The target is the Polymerase beta nucleotidyltransferase domain-containing protein from Gammaproteobacteria, and the sequence shown may be only one domain of it.

Target sequence: MDCGLNERVIRQIQQVMAENPEIGKAILYGSRAKGNYRNGSDIDLTLIADNEASLILDSIYQLDEQLDALFLPYSFDLSILSEIDNSNLVQHIQRVGVVFYQKISKNSVEIS

Starting antibody, heavy and light variable domains, each chain numbered sequentially from its first residue: VH: EVHLQQSGPELVKPGASVKMSCKTSGYTFTKHSMHWMKQSHGKSLEWIGGIYPKYDEITYNQKFKVRATLTVGRSSSTAYMDLRSLTSEDSAVYYCVRRLFIGGKLSYVWGAGTTVTVSS VL: DIVLTQSPGSLTVSLGQRATISCRASESLTFFGVSFLHWYQQKPGQSPKLLIYRGSKLSFGIPARFNGSGSGTDFALTINPVEADDVATYFCQQILSDPRTFGGGTKLEIK

The predicted pose of the binder on its target:
Amino acid sequence: MDCGLNERVIRQIQQVMAENPEIGKAILYGSRAKGNYRNGSDIDLTLIADNEASLILDSIYQLDEQLDALFLPYSFDLSILSEIDNSNLVQHIQRVGVVFYQKISKNSVEIS
Amino acid sequence: EVHLQQSGPELVKPGASVKMSCKTSGYTFTKHSMHWMKQSHGKSLEWIGGIYPKYDEITYNQKFKVRATLTVGRSSSTAYMDLRSLTSEDSAVYYCVRRLFIGGKLSYVWGAGTTVTVSS
Amino acid sequence: DIVLTQSPGSLTVSLGQRATISCRASESLTFFGVSFLHWYQQKPGQSPKLLIYRGSKLSFGIPARFNGSGSGTDFALTINPVEADDVATYFCQQILSDPRTFGGGTKLEIK
Repeated sequence: MDCGLNERVIRQIQQVMAENPEIGKAILYGSRAKGNYRNGSDIDLTLIADNEASLILDSIYQLDEQLDALFLPYSFDLSILSEIDNSNLVQHIQRVGVVFYQKISKNSVEIS
Repeated sequence: EVHLQQSGPELVKPGASVKMSCKTSGYTFTKHSMHWMKQSHGKSLEWIGGIYPKYDEITYNQKFKVRATLTVGRSSSTAYMDLRSLTSEDSAVYYCVRRLFIGGKLSYVWGAGTTVTVSS
Repeated sequence: DIVLTQSPGSLTVSLGQRATISCRASESLTFFGVSFLHWYQQKPGQSPKLLIYRGSKLSFGIPARFNGSGSGTDFALTINPVEADDVATYFCQQILSDPRTFGGGTKLEIK
């Protein structure tokens, strides 16, 4: 994935995601997913709940605080995919979205 | 408790315009979307358009875009829909709908509907 | 526009039995494991009420005898057991793409 982030930064963000068990996947979209990012481009991530887990607005606030604590020179735009009610944004994510983080479970279905 | 109060029934002539309102009470205007739906008697629903405050965006079903205008009064928590150049095909019940999440579960609040009758 | 085809158009069941309503989409409504389909109930003279969202999740206050299933292009609403209060018309709706579209409806009656 060429998203304009080095692998250390990617691993730091993924580790924060892994500390939140309710997160099943995070999908990168926007300019970093398209490859037309600039140095100041936001990191646009939409979250998918793990199985039947519940992702709510407080989950986003907690995640945002944890990402801020990394002191990275990036701004995050966080959302929950199933709660996005703007069809243009949903269509954009469908077209350009790439999996940035996926939770690994010992008994999860690793074959799709 | 969230409630949507829609304006009363309209009886109008072909070619006229109507402006209907939808006031939200028990909940302040927020980031969640509002939608307008049309239902002709005995038929399914049609989506007219949506207001997306989080993105400062209003979108329309192309079928209605020329004749419909959606607006909001944020301080009054009231949404408006202006329909122009009415024909008998516009006779329907028009609903406003506000999207909410309560305890992680989706809940739509629907108004009771505004009945529009276009008679020649 | 995404076309939703419901079947059957009407359905008559006995109290206590299972009712199953189908909704087929002209293109997939599922991506990244999220389905962009809702189910509504509408009783005569009333506004629609959301039953099931994202294909299978119960809306606030909806009893567990309502069940949504399916993915991709094929979805189903199952009511088991059917109660007298379930006499209504049921609609599916896709929310993936504008214009948001609805199925034609399925009228449930009890004999």

Every structure and every change in binding described here was computed; none was measured in the laboratory.

The first mutant carried two substitutions: p.Phe101Ile in heavy CDR-H3 and p.Leu96Phe in light CDR-L3. Heavy Phe101 had rested against target Glu83, while light Leu96 had offered only a backbone hydrogen bond to target Gln91. Now, when it came to this pair, binding to the target was predicted to get better, and both substitutions were carried forward. Light Phe96 kept the backbone bond and also covered Val90 and Gln94 on the target helix, whereas heavy Ile101 held no steady contact. The larger aromatic side chain at light 96 probably helped, but the pair was not separated here.

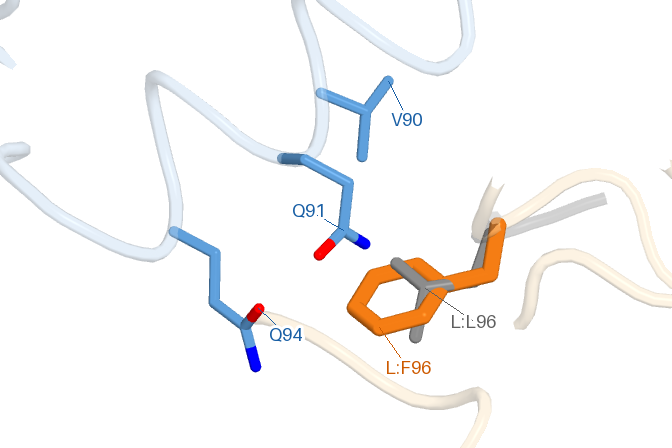
Light p.Leu96Phe beside target Val90, Gln91 and Gln94, with the old side chain in gray, the new one in orange and the target's residues in blue. Here and below, any dashes link polar atoms that lie close in one sampled model; the discussion ignores those that don't recur across predictions.

The next mutant had p.Arg100Ser in light CDR-L3. Light Arg100 had paired its positive charge with the negative charge of target Asp85, a loop residue, and had also hydrogen-bonded to that residue's backbone. As a result of p.Arg100Ser, predicted affinity decreased sharply, and the working design was left unchanged. The model did not place Ser100 reliably, so its contacts cannot be read. Serine is short and uncharged, however, and could not have replaced the salt bridge.

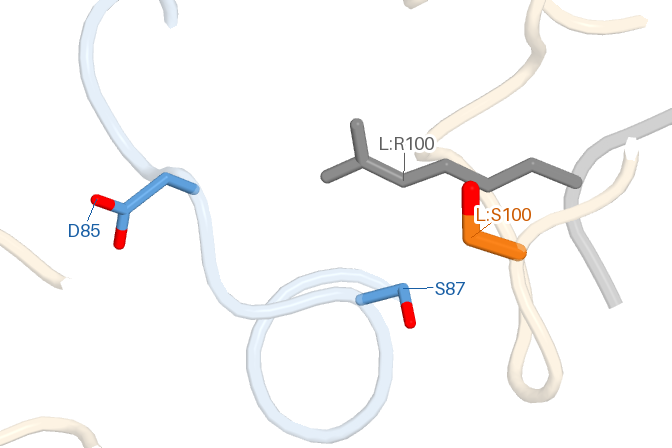
Light p.Arg100Ser near target Asp85 and Ser87.

Heavy CDR-H1 was then altered by p.Ser33Asn. Heavy Ser33 had hydrogen-bonded to target Asp85 through both its side chain and its backbone. The outcome of p.Ser33Asn was a predicted loss of binding to the target, so serine stayed. Asn33 still hydrogen-bonded to Asp85 and lay against it, and heavy His35 gained a hydrogen bond to the same residue. Heavy Tyr55, though, lost its packing on target Asn86. These mixed changes do not clearly explain the result.

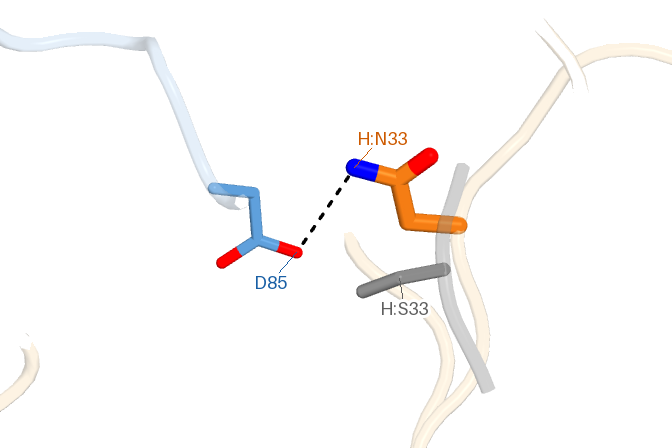
Heavy p.Ser33Asn at target Asp85.

In light CDR-L1, the next substitution was p.Phe31Leu. Light Phe31 had lain against Leu81, Ile93 and Gln94, all in helical parts of the target. Now, when it came to p.Phe31Leu, binding to the target was predicted to get better, and leucine entered the working design. Leu31 kept Ile93 and Gln94 but gave up Leu81. The contacts therefore do not explain the gain; they show only that a smaller hydrophobic side chain could serve here.

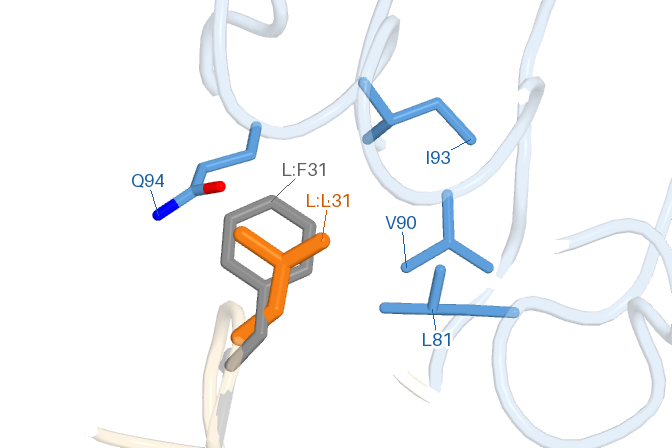
Light p.Phe31Leu with target Leu81, Val90, Ile93 and Gln94.

The following mutant returned to light CDR-L3 with p.Phe96Leu, restoring the starting residue at that position alone. Light Phe96 had been covering target Val90, Gln91 and Gln94 while its backbone hydrogen-bonded to Gln91. As a result of p.Phe96Leu, predicted affinity decreased, and phenylalanine was retained. Only the backbone bond survived at this position, and light Ile95 lost its own backbone bond to target Ser87. The likely reason is that leucine, being smaller and lacking an aromatic ring, covered less of the helix.

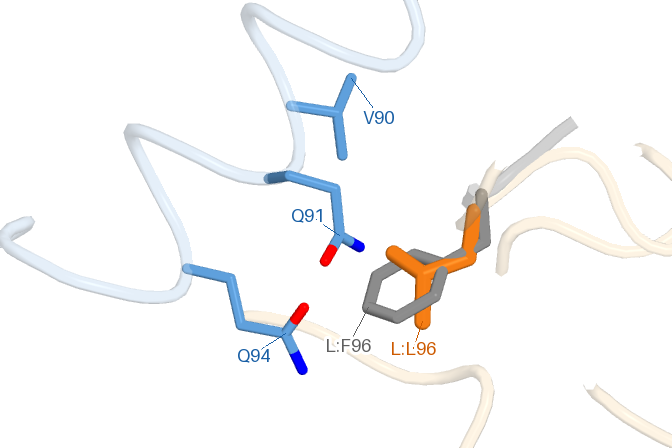
Light p.Phe96Leu against target Val90, Gln91 and Gln94.

One residue along, p.Ser97Gln lengthened a polar side chain. Light Ser97 had touched target Gln91. The outcome of p.Ser97Gln was no real change in predicted binding to the target, and serine was kept. Gln97 met the same Gln91. Both side chains are polar and uncharged, which may be why the exchange mattered little.

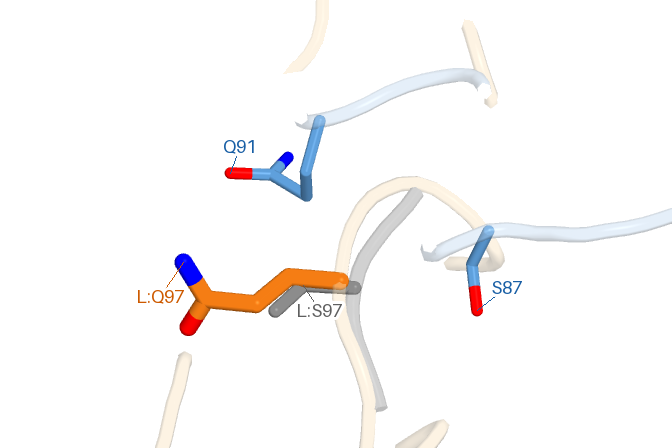
Light p.Ser97Gln near target Ser87 and Gln91.

Light CDR-L1 was revisited with p.Phe36Met. Light Phe36 had sat against target Leu81 and Val90, two hydrophobic helix residues. Now, when it came to p.Phe36Met, binding to the target was predicted to get worse, so the substitution was not adopted. Met36 reached the same two residues, and light Leu31 even picked up Val90. The list of contacts thus hides the cost; losing the aromatic ring is one possible cause.

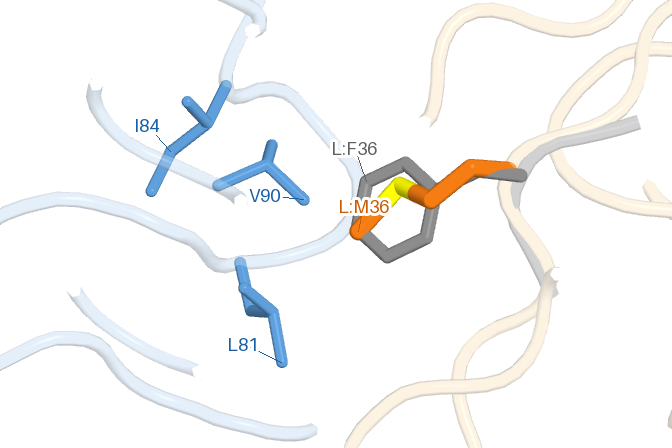
Light p.Phe36Met with target Leu81, Ile84 and Val90.

The next mutant exchanged charge for an aromatic ring in heavy CDR-H3: p.Arg99Phe. Heavy Arg99 had formed a salt bridge with target Asp85, hydrogen-bonded to the backbone of Glu83 and packed against both. As a result of p.Arg99Phe, predicted affinity increased, and phenylalanine was carried forward. Phe99 kept only its packing on Asp85. Around it, heavy His35 and Tyr108 gained hydrogen bonds to Asp85, and heavy Ile101 now reached Glu83. These neighboring contacts may have made up for the lost salt bridge.

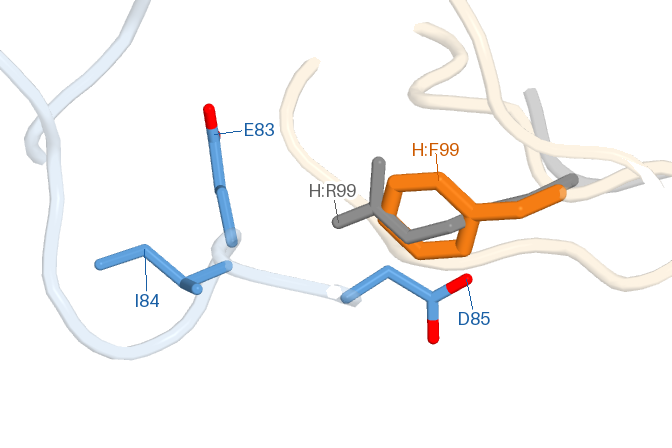
Heavy p.Arg99Phe facing target Glu83, Ile84 and Asp85.

At the same position, p.Phe99Tyr then added a hydroxyl group to the ring that packed on target Asp85. The outcome of p.Phe99Tyr was no real change in predicted binding to the target, and the working design kept phenylalanine. Tyr99 still packed on Asp85 and added a hydrogen bond to the backbone of Glu83. That extra bond brought no visible benefit, perhaps because the aromatic packing was already in place.

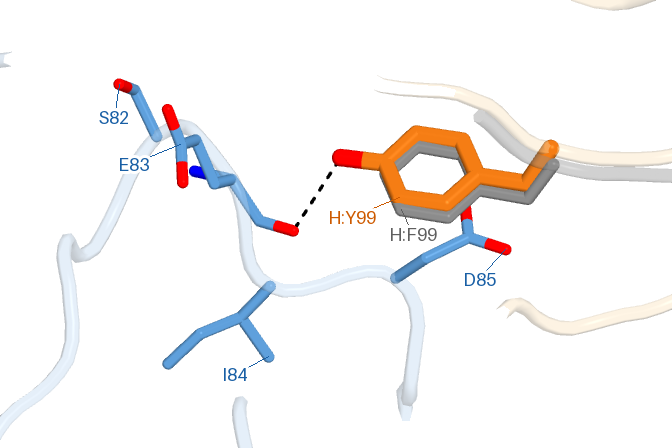
Heavy p.Phe99Tyr among target Ser82, Glu83, Ile84 and Asp85.

Another mutant combined p.Phe99Tyr with p.Ser33Asp, both in the heavy chain. In the working design, Phe99 packed on target Asp85 and Ser33 hydrogen-bonded to it. Now, when it came to this pair, binding to the target was predicted to stay where it was, and neither substitution was adopted. Tyr99 again bonded to the backbone of Glu83, while Asp33 placed a second negative charge close to Asp85. Like charges repel, yet no penalty showed; heavy Tyr52 regained packing on Asp85, which may have offset it.

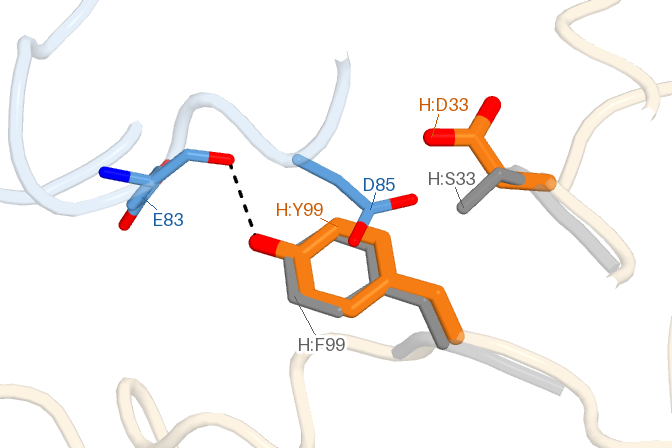
Heavy p.Phe99Tyr and p.Ser33Asp near target Glu83 and Asp85.

Heavy CDR-H2 was probed with p.Tyr55Asp. Heavy Tyr55 had packed on target Asn86, in a loop, and Leu89, in the adjoining helix. As a result of p.Tyr55Asp, predicted affinity held, and tyrosine remained. Asp55 lost the packing but hydrogen-bonded to Asn86, so a polar contact may have compensated for a lost aromatic one.

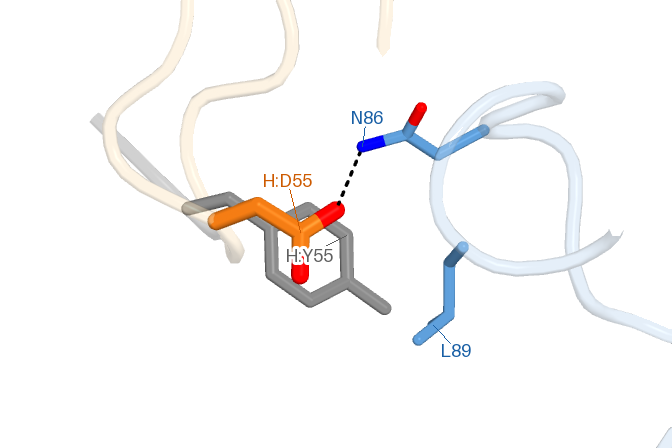
Heavy p.Tyr55Asp beside target Asn86 and Leu89.

Light position 36 was tested again, this time with p.Phe36Leu. Phe36 still lay against target Leu81 and Val90. The outcome of p.Phe36Leu was a predicted loss of binding to the target, and phenylalanine stayed. Leu36 held Val90 but no longer Leu81. As with methionine, the substitute was hydrophobic but not aromatic, which suggests that the ring itself was useful.

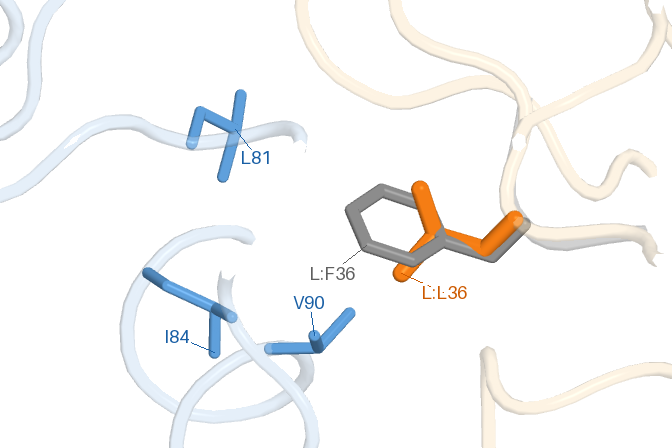
Light p.Phe36Leu with target Leu81, Ile84 and Val90.

A further heavy-chain pair joined p.Ser33Lys to p.Phe99Asn. Ser33 had hydrogen-bonded to target Asp85, and Phe99 had packed on it. Now, when it came to this pair, binding to the target was predicted to get much worse, and both were set aside. Lys33 made only marginal contact with Asp85 despite its opposite charge, and Asn99 found no steady partner. Heavy Tyr52 and Tyr55 also lost their packing on Asn86. Replacing an aromatic side chain with a small polar one may have contributed, but the two effects cannot be separated.

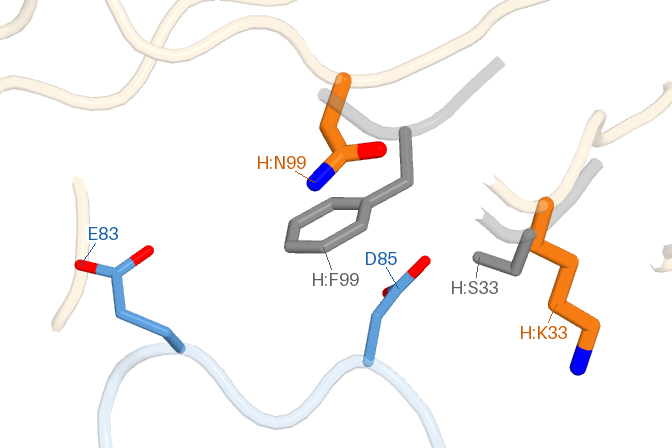
Heavy p.Ser33Lys and p.Phe99Asn near target Glu83 and Asp85.

The last mutant placed p.Asp98Phe in light CDR-L3. Light Asp98 had hydrogen-bonded to target Ser87, at the start of the helix that follows the loop. As a result of p.Asp98Phe, predicted affinity decreased sharply, and aspartate was retained. The model gave no dependable position for Phe98. Even so, a phenylalanine side chain cannot hydrogen-bond as aspartate's does, which probably counted against it.

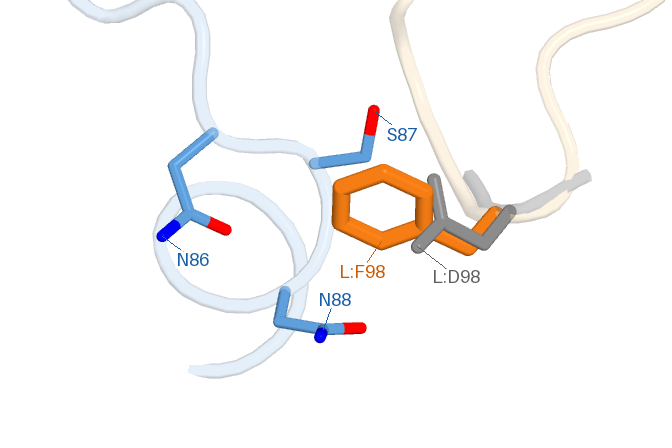
Light p.Asp98Phe, laid onto the earlier design's pose, near target Asn86, Ser87 and Asn88.

The best design overall was therefore the working design reached with p.Arg99Phe. It carried heavy Phe99 and Ile101 with light Leu31 and Phe96, and its predicted binding was far better than that of the starting antibody.

Final design, heavy and light variable domains: VH: EVHLQQSGPELVKPGASVKMSCKTSGYTFTKHSMHWMKQSHGKSLEWIGGIYPKYDEITYNQKFKVRATLTVGRSSSTAYMDLRSLTSEDSAVYYCVRFLIIGGKLSYVWGAGTTVTVSS VL: DIVLTQSPGSLTVSLGQRATISCRASESLTLFGVSFLHWYQQKPGQSPKLLIYRGSKLSFGIPARFNGSGSGTDFALTINPVEADDVATYFCQQIFSDPRTFGGGTKLEIK

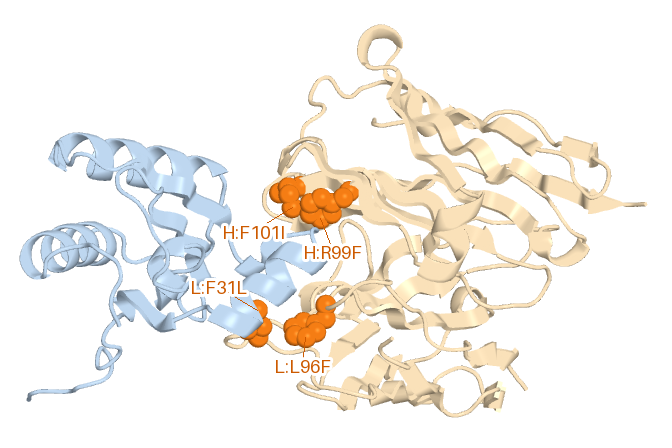
The whole final complex, with the target in pale blue, the binder in pale orange and the side chains that differ from the start as orange spheres.

For this target, the predictions favor a binder with two kinds of surface. Against the hydrophobic helix residues around Leu81, Val90 and Ile93, the light chain should be greasy: phenylalanine at 96 rather than leucine, phenylalanine at 36 rather than methionine or leucine, and leucine at 31 rather than phenylalanine. Aromatic rings are thus not favored everywhere. Around the loop at Asp85, light Arg100 appears to be a key charged partner, and light Asp98 suits neighboring Ser87; serine and phenylalanine, respectively, are best avoided there.

On the heavy chain, position 99 favors an aromatic side chain, phenylalanine or tyrosine, over arginine, so more charge near Asp85 is not automatically better. Serine at 33 is preferred to asparagine; aspartate was tolerated there, though only alongside Tyr99. The Lys33 and Asn99 pair is best avoided, without knowing which substitution did the harm. Light 97 and heavy 55 look permissive to the changes tried. Heavy Ile101 came in with light Phe96, so its own value remains unknown.